Q: The target is an acyl carrier protein from Azospirillum: MSRKEMVLGTVVCAIRAYLGNDSASLTGDTRLEEAFGIDSTEMVCIVVDLEKELGISLKGMKFSILQTPDDLVAAILDRMPTAVA

The starting binder is an antibody Fv: VH: EVQLQQSGGELAKPGASVKMSCKSSGYSFTERQMHWAKQAAGAGLEWIGYIKLSAGRIAYNAAFKGKATLAADKSSSTAYMAAAALTSEDSAVYYCARFERSDKRYWGQGTTLTVSS VL: DVLMTQAPLTLPVSLGDQASISCRSSQADEYYETDDNLEWYLQKPGQSPALLIYKASNRASGVPDRFSGSGSGTDFTLKISRVEAEDLGVYYCFQRGPNPDTFGGGTKLEIK

Modelled complex:
Amino acid sequence: MSRKEMVLGTVVCAIRAYLGNDSASLTGDTRLEEAFGIDSTEMVCIVVDLEKELGISLKGMKFSILQTPDDLVAAILDRMPTAVA
Amino acid sequence: EVQLQQSGGELAKPGASVKMSCKSSGYSFTERQMHWAKQAAGAGLEWIGYIKLSAGRIAYNAAFKGKATLAADKSSSTAYMAAAALTSEDSAVYYCARFERSDKRYWGQGTTLTVSS
Amino acid sequence: DVLMTQAPLTLPVSLGDQASISCRSSQADEYYETDDNLEWYLQKPGQSPALLIYKASNRASGVPDRFSGSGSGTDFTLKISRVEAEDLGVYYCFQRGPNPDTFGGGTKLEIK
Repeated sequence: MSRKEMVLGTVVCAIRAYLGNDSASLTGDTRLEEAFGIDSTEMVCIVVDLEKELGISLKGMKFSILQTPDDLVAAILDRMPTAVA
Repeated sequence: EVQLQQSGGELAKPGASVKMSCKSSGYSFTERQMHWAKQAAGAGLEWIGYIKLSAGRIAYNAAFKGKATLAADKSSSTAYMAAAALTSEDSAVYYCARFERSDKRYWGQGTTLTVSS
Repeated sequence: DVLMTQAPLTLPVSLGDQASISCRSSQADEYYETDDNLEWYLQKPGQSPALLIYKASNRASGVPDRFSGSGSGTDFTLKISRVEAEDLGVYYCFQRGPNPDTFGGGTKLEIK
């Protein structure tokens, strides 16, 4: 499983948990405000949950362009350490 | 149409506790933030906190931690706010409000709490 | 916690005047810098608050176009182009955040 696939799974799980709906229909390109009414302050709440789960900091991200799970994945990957053995 | 009905006014003695309610009609309130605010006579609005029951999320203004407790009951579609160790400074109108999307706010009519000896 | 400071605290006007109310946050929230989730409310005497403006500049449904919001970051303004009697009351700004949300102290719009 690629790092990208693992992060997408984590993002989808966090969104479903925030919605309280483990079966919510989500793809990487689902527009969260249009589909579920998630506004920008709720998106920040989801990001805070992801920071805790992933042990990283996402502060300083531009939230105006975070509209889909894929947007969150890209932001996370950009902030994750690139550890090489 | 979403309507919020708050419980009736309360008269309490110092040191007592109170639990007020906010009953929702016409929606699944557990999937949205239910906010609470305080307004003492002649004063401005103070944000107390919100509950989003479906997410298991409760947030408080630091000034109200230890004073206010938020809860909700899905089966009755009712949100609750309890306040403990009441003093005259807790006398106020208390509002609940449902926040829906960026552009819709539904406010209850307010519950008046009077704390007197 | 974020402090929201409104000015003026009381704004006496004549009907038909323009009114301008400011709201300043004590700090910008890095998560909200580009969304500006700042709201404006009007509370008329004896009533619950009512939403006027969301996301700093968007009028809520049914709000007349004489109301306009502007600003970004830490500085926000509500303008009323021609005050009518129905506009009298107390105006609050409200900063939304993941935690905490915060009301400004209020601005009472009243007749001279």

A: All structures and binding outcomes discussed here are computed rather than measured.

Q: Number each chain sequentially, with H: for heavy, L: for light and no prefix for the target. Is predicted binding diminished in the L:E30D + L:N37D variant?

A: No, it is essentially undiminished, and the starting design remains the incumbent, or best so far. In CDR-L1, L:Glu30 only grazes Lys59, so shortening it gives up little. L:Asp37 loses the asparagine's contact with Thr41 but keeps its hydrogen bond to Ser40.

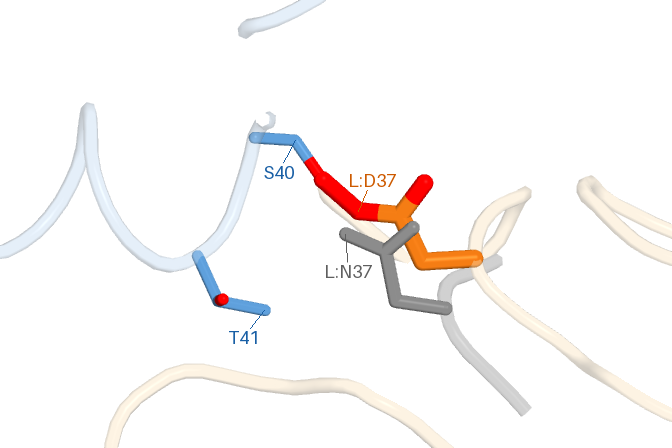
L:N37D beside Ser40 and Thr41, with the old side chain gray, the new one orange and target residues blue. The close-ups each come from a single predicted structure, whose polar contacts are dashed; the text follows the consensus of the predictions, so the two can differ.

Q: Is predicted binding preserved in the H:R32H + L:N37W variant?

A: Yes, essentially preserved, so the incumbent stays. In CDR-H1, histidine loses the hydrogen bond from H:Arg32 to the Phe36 backbone. L:Trp37 still bonds to Ser40 and lies against Ser40, Thr41 and Val44, so this site appears to have room for a large ring.

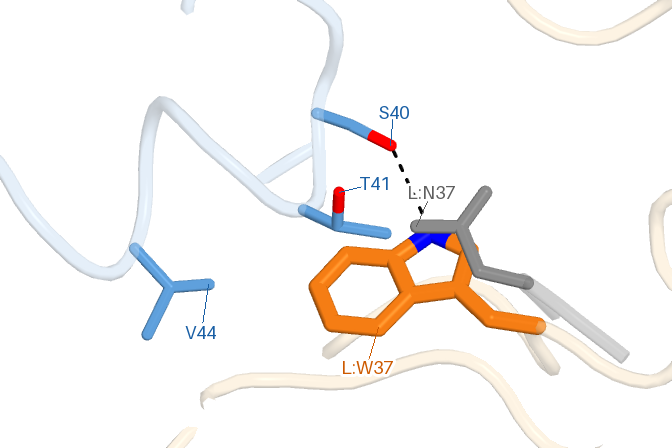
L:N37W with Ser40, Thr41 and Val44.

Q: Does H:S54R + H:R101D reduce predicted binding?

A: Yes, it reduces it, leaving no reliable pose. In the incumbent, H:Ser54 of CDR-H2 skims Ala17 through Gly20, while H:Arg101 of CDR-H3 bonds to the Glu33 backbone and touches Gly37. Aspartate may be repelled by this acidic patch, or arginine may crowd position 54.

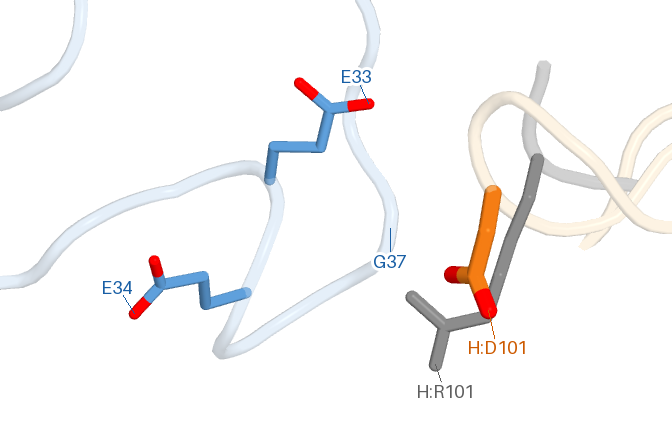
H:R101D with Glu33, Glu34 and Gly37.

Q: Explain what H:A55H + L:R96N does to predicted binding.

A: It impairs binding severely, and the pose becomes uncertain. H:Ala55 rests against Tyr18, where histidine may be too bulky. L:Arg96 in CDR-L3 forms a salt bridge with Asp39 and a hydrogen bond to Thr41. Short, neutral asparagine cannot supply that bridge, a plausible cause, though neither replacement is tested alone.

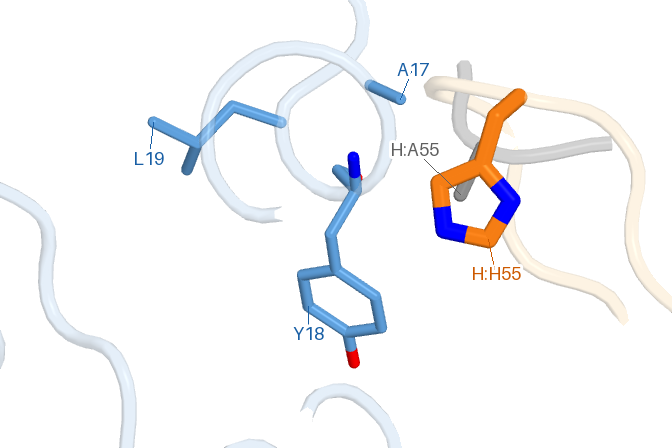
H:A55H near Ala17, Tyr18 and Leu19, with the designs superimposed.

Q: Is binding expected to diminish in the H:S102G + L:Y31E variant?

A: Yes, it is diminished, with no dependable placement on the target. Glycine removes the hydroxyl with which H:Ser102 bonds to Glu33. L:Tyr31 bonds to Glu51 and leans on Lys59, and a glutamate there would probably repel Glu51.

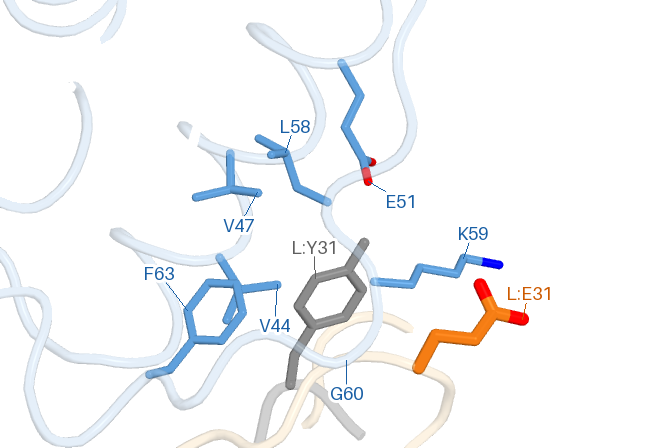
L:Y31E near Glu51, Lys59 and Gly60, with the designs superimposed.

Q: Is modelled binding preserved in the H:K52F + H:R101H variant?

A: No, it's reduced, and the pose is unresolved. H:Lys52 touches Tyr18 and pairs with Glu42, a salt bridge phenylalanine cannot make. Histidine may also fit poorly where H:Arg101 meets Glu33 and Gly37, but the two effects cannot be separated.

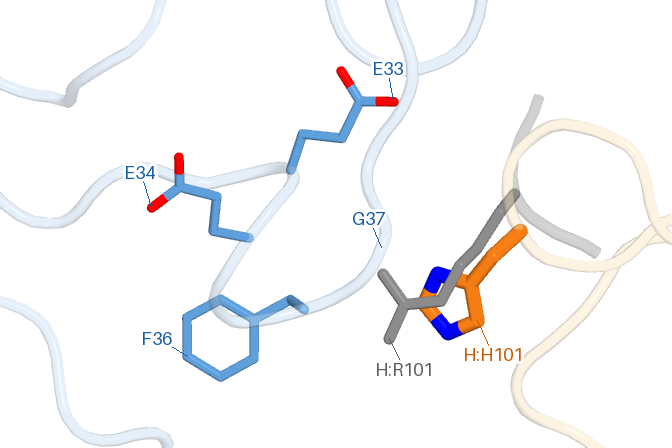
H:R101H near Glu33, Glu34, Phe36 and Gly37, with the designs superimposed.

Q: Does H:R32H + L:E30H reduce predicted binding?

A: No, binding holds, and the incumbent is retained. Neither histidine makes a lasting target contact. The bond from H:Arg32 to the Phe36 backbone and the glancing contact of L:Glu30 with Lys59 both seem dispensable in this design.

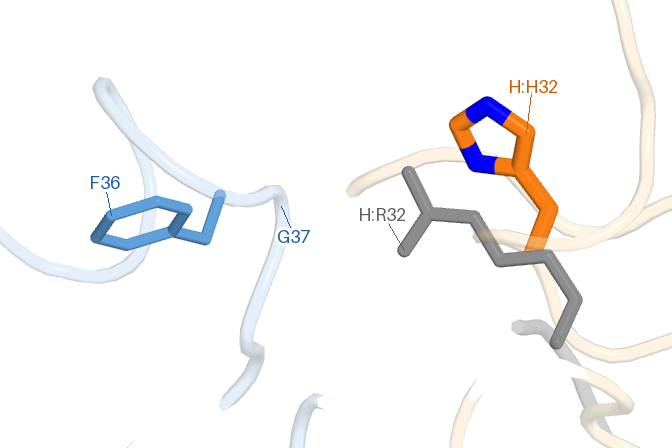
H:R32H with Phe36 and Gly37.

Q: Explain what L:Y31K + L:E33D does to modelled binding.

A: It enhances binding, and this variant becomes the incumbent. L:Lys31 trades tyrosine's hydrogen bond to Glu51 for a salt bridge, stays against Lys59 and bonds backbone to backbone with Gly60. Whereas L:Glu33 has no stable contact, L:Asp33 touches Lys62 and forms main-chain hydrogen bonds with Met61 and Phe63. The pair apparently lets CDR-L1 settle along this target loop, so the credit is shared.

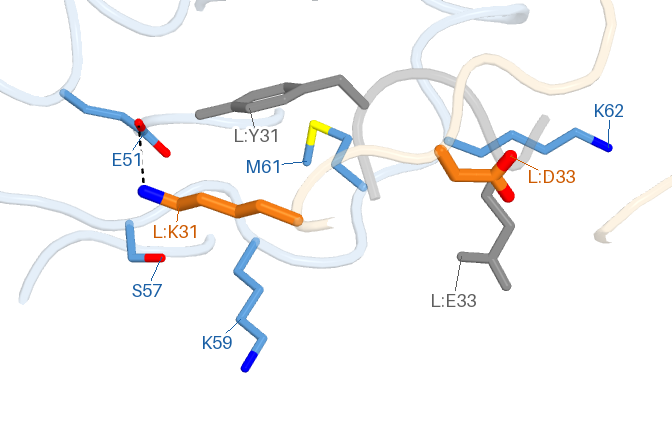
L:Y31K + L:E33D with Glu51, Lys59, Met61 and Lys62, with the designs superimposed.

Q: Is predicted binding diminished when H:A55L + L:P98W is added to that incumbent?

A: Yes, diminished, and no convincing pose emerges. H:Ala55 against Tyr18 and L:Pro98 against Val44 are both compact nonpolar contacts. Larger side chains may not fit, and losing proline could also loosen CDR-L3.

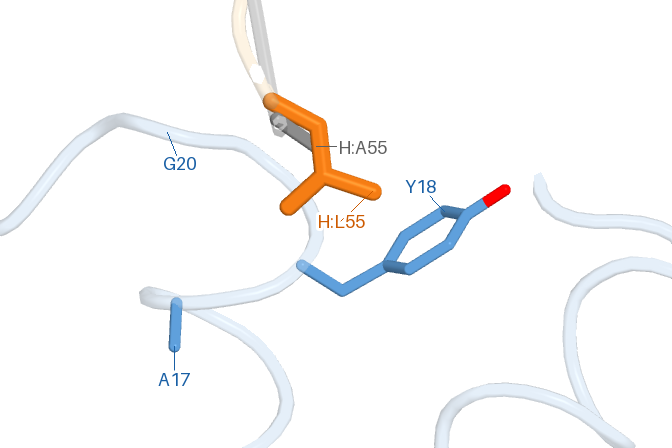
H:A55L with Ala17, Tyr18 and Gly20.

Q: Is predicted binding preserved in the L:Y32H + L:K55R variant?

A: Yes, essentially preserved, so neither replacement is kept. In the incumbent, L:Tyr32 covers Val44, Val47, Val48, Glu51 and Phe63 and hydrogen-bonds to Glu51. Histidine gives up Val44 and Val47 but keeps the rest, adding Lys59 and a backbone bond to Gly60. In CDR-L2, L:Arg55 touches Ser64 instead of pairing with Glu33 as lysine does, and L:Lys31 loses its bridge to Glu51. Gains and losses seem to balance.

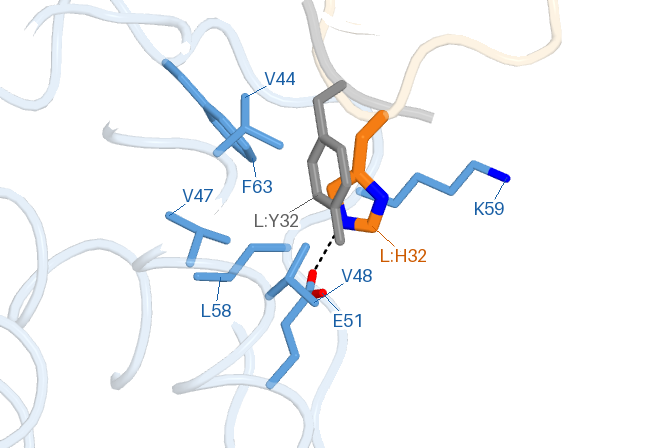
L:Y32H with Val44, Val47, Val48, Glu51, Lys59 and Phe63.

Q: Does L:Y32N + L:D33R reduce modelled binding?

A: Yes, it reduces it, and the binder has no clear pose. Asparagine is probably too small and polar to cover the hydrophobic patch under L:Tyr32. Arginine in place of L:Asp33 may be repelled by Lys62, disturbing the backbone pairing with Met61 and Phe63.

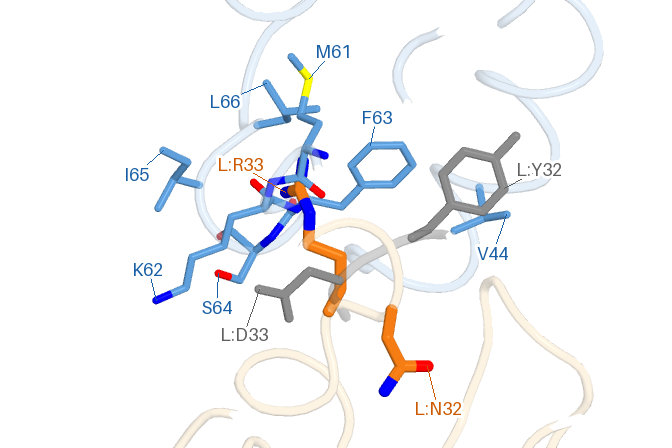
L:Y32N + L:D33R near Val44, Met61, Lys62 and Phe63, with the designs superimposed.

Q: Explain what L:Y32L + L:N37S does to predicted binding.

A: It impairs binding. Leucine retains only Val44 and Phe63 from the tyrosine's contacts and cannot hydrogen-bond to Glu51. L:Ser37 loses Ser40 and Thr41, and L:Asp33 loses its backbone bond to Phe63. Both tolerated replacements at position 37 keep the Ser40 bond, and histidine at 32 keeps the Glu51 bond, so either polar contact may matter.

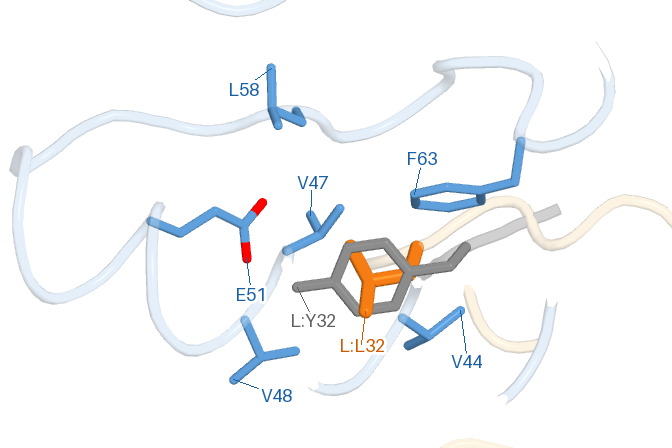
L:Y32L with Val44, Val47, Val48, Glu51 and Phe63.

Q: Is predicted binding diminished in the H:S54T + L:D36P variant?

A: Yes, diminished, though the direct contacts hardly explain it. H:Ser54 brushes Leu19 and Gly20, threonine only Gly20, and neither L:Asp36 nor proline holds the target. Elsewhere, L:Lys55 loses its bridge to Glu33, and H:Lys52 swaps a bond to the Tyr18 backbone for a bridge to Glu42. Proline might be distorting CDR-L1.

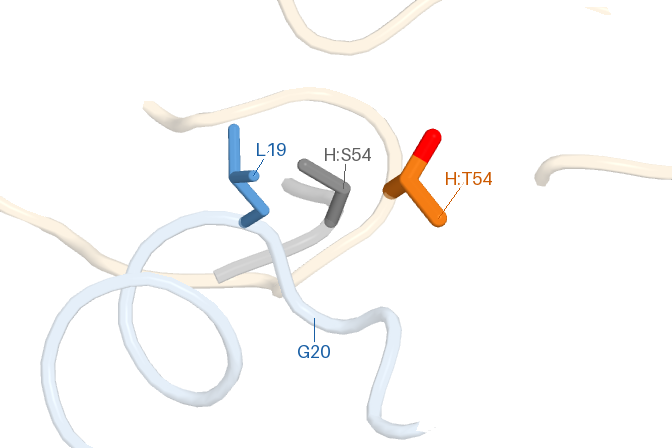
H:S54T with Leu19 and Gly20.

Q: Is modelled binding preserved in the H:A55R + L:D36E variant?

A: No, it's reduced. H:Arg55 gains a salt bridge with Asp49 but gives up alanine's packing on Tyr18, and H:Lys52 loses its bond to that residue's backbone. L:Glu36, like aspartate, stays clear of the target. Every variant enlarging H:Ala55 fares worse, suggesting a snug site, although each carries another replacement.

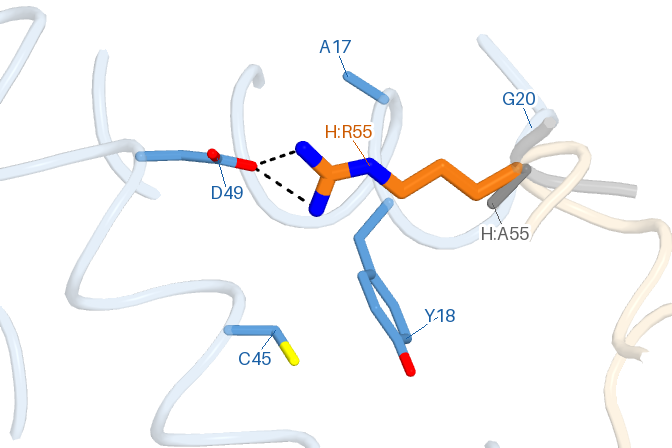
H:A55R with Tyr18, Cys45 and Asp49.

Q: Does H:E31L + H:R101T reduce predicted binding?

A: No, it increases it greatly, making this the incumbent. H:Glu31 has no persistent contact, whereas leucine packs against Asp22 and Phe36, and neighbouring H:Thr30 now bonds to Asp22. H:Thr101 rests on Glu33 and Glu34, while H:Arg32 takes over the hydrogen bonds from H:Arg101 to their backbones. Removing a negative charge near Asp22 and shortening residue 101 may together let CDR-H1 move in, though neither effect is isolated.

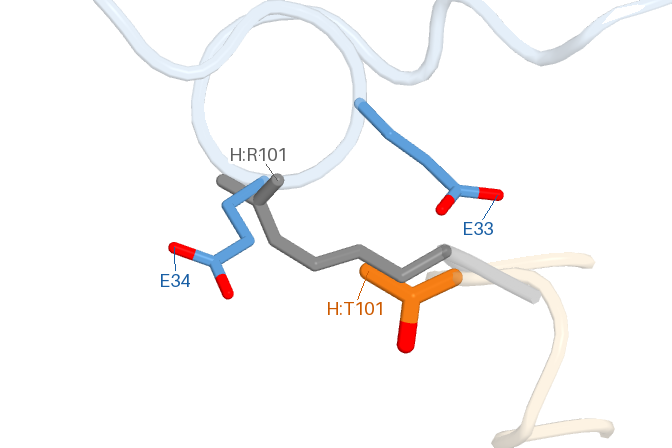
H:E31L's companion replacement H:R101T with Glu33 and Glu34, with the designs superimposed.

Q: Which design is best overall?

A: The one carrying L:Y31K + L:E33D + H:E31L + H:R101T, which has a confidently modelled interface and is predicted to bind far better than the start: VH: EVQLQQSGGELAKPGASVKMSCKSSGYSFTLRQMHWAKQAAGAGLEWIGYIKLSAGRIAYNAAFKGKATLAADKSSSTAYMAAAALTSEDSAVYYCARFETSDKRYWGQGTTLTVSS VL: DVLMTQAPLTLPVSLGDQASISCRSSQADEKYDTDDNLEWYLQKPGQSPALLIYKASNRASGVPDRFSGSGSGTDFTLKISRVEAEDLGVYYCFQRGPNPDTFGGGTKLEIK

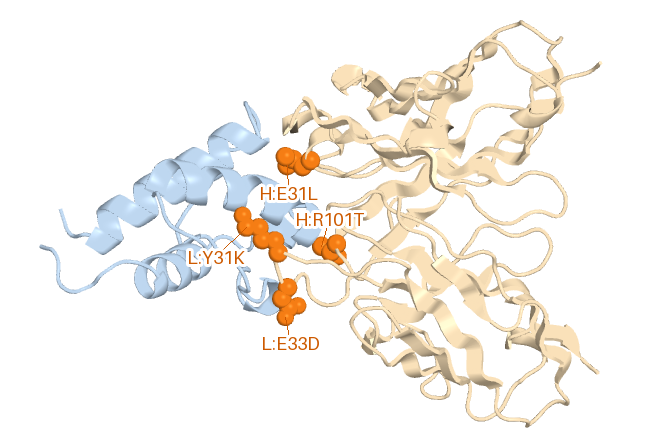
The final complex, with the target pale blue, the binder pale orange and side chains that differ from the start as orange spheres.

Q: What does this target want from a binder?

A: The predictions favor positive side chains facing its acidic residues: L:Lys31 at Glu51, L:Arg96 at Asp39, H:Lys52 at Glu42 and framework H:Lys74 at Asp22. They favor a ring that can hydrogen-bond at L:32, covering the patch around Val44, Val47, Val48 and Phe63 while reaching Glu51. Around it, L:Lys31 and L:Asp33 pair with the backbone of Gly60, Met61 and Phe63, and L:37 bonds to Ser40.

On the heavy chain, they favor nonpolar leucine at H:31 against Phe36 together with compact threonine at H:101, while H:Arg32 and H:Ser102 supply hydrogen bonds around Glu33 and Glu34.

Since all replacements come in pairs, the cautions are inferences. Avoid acidic residues facing Glu33 or Glu51, added bulk at H:Ala55 or L:Pro98, loss of the ring at L:32, and loss of the positive charge at H:52 or L:96.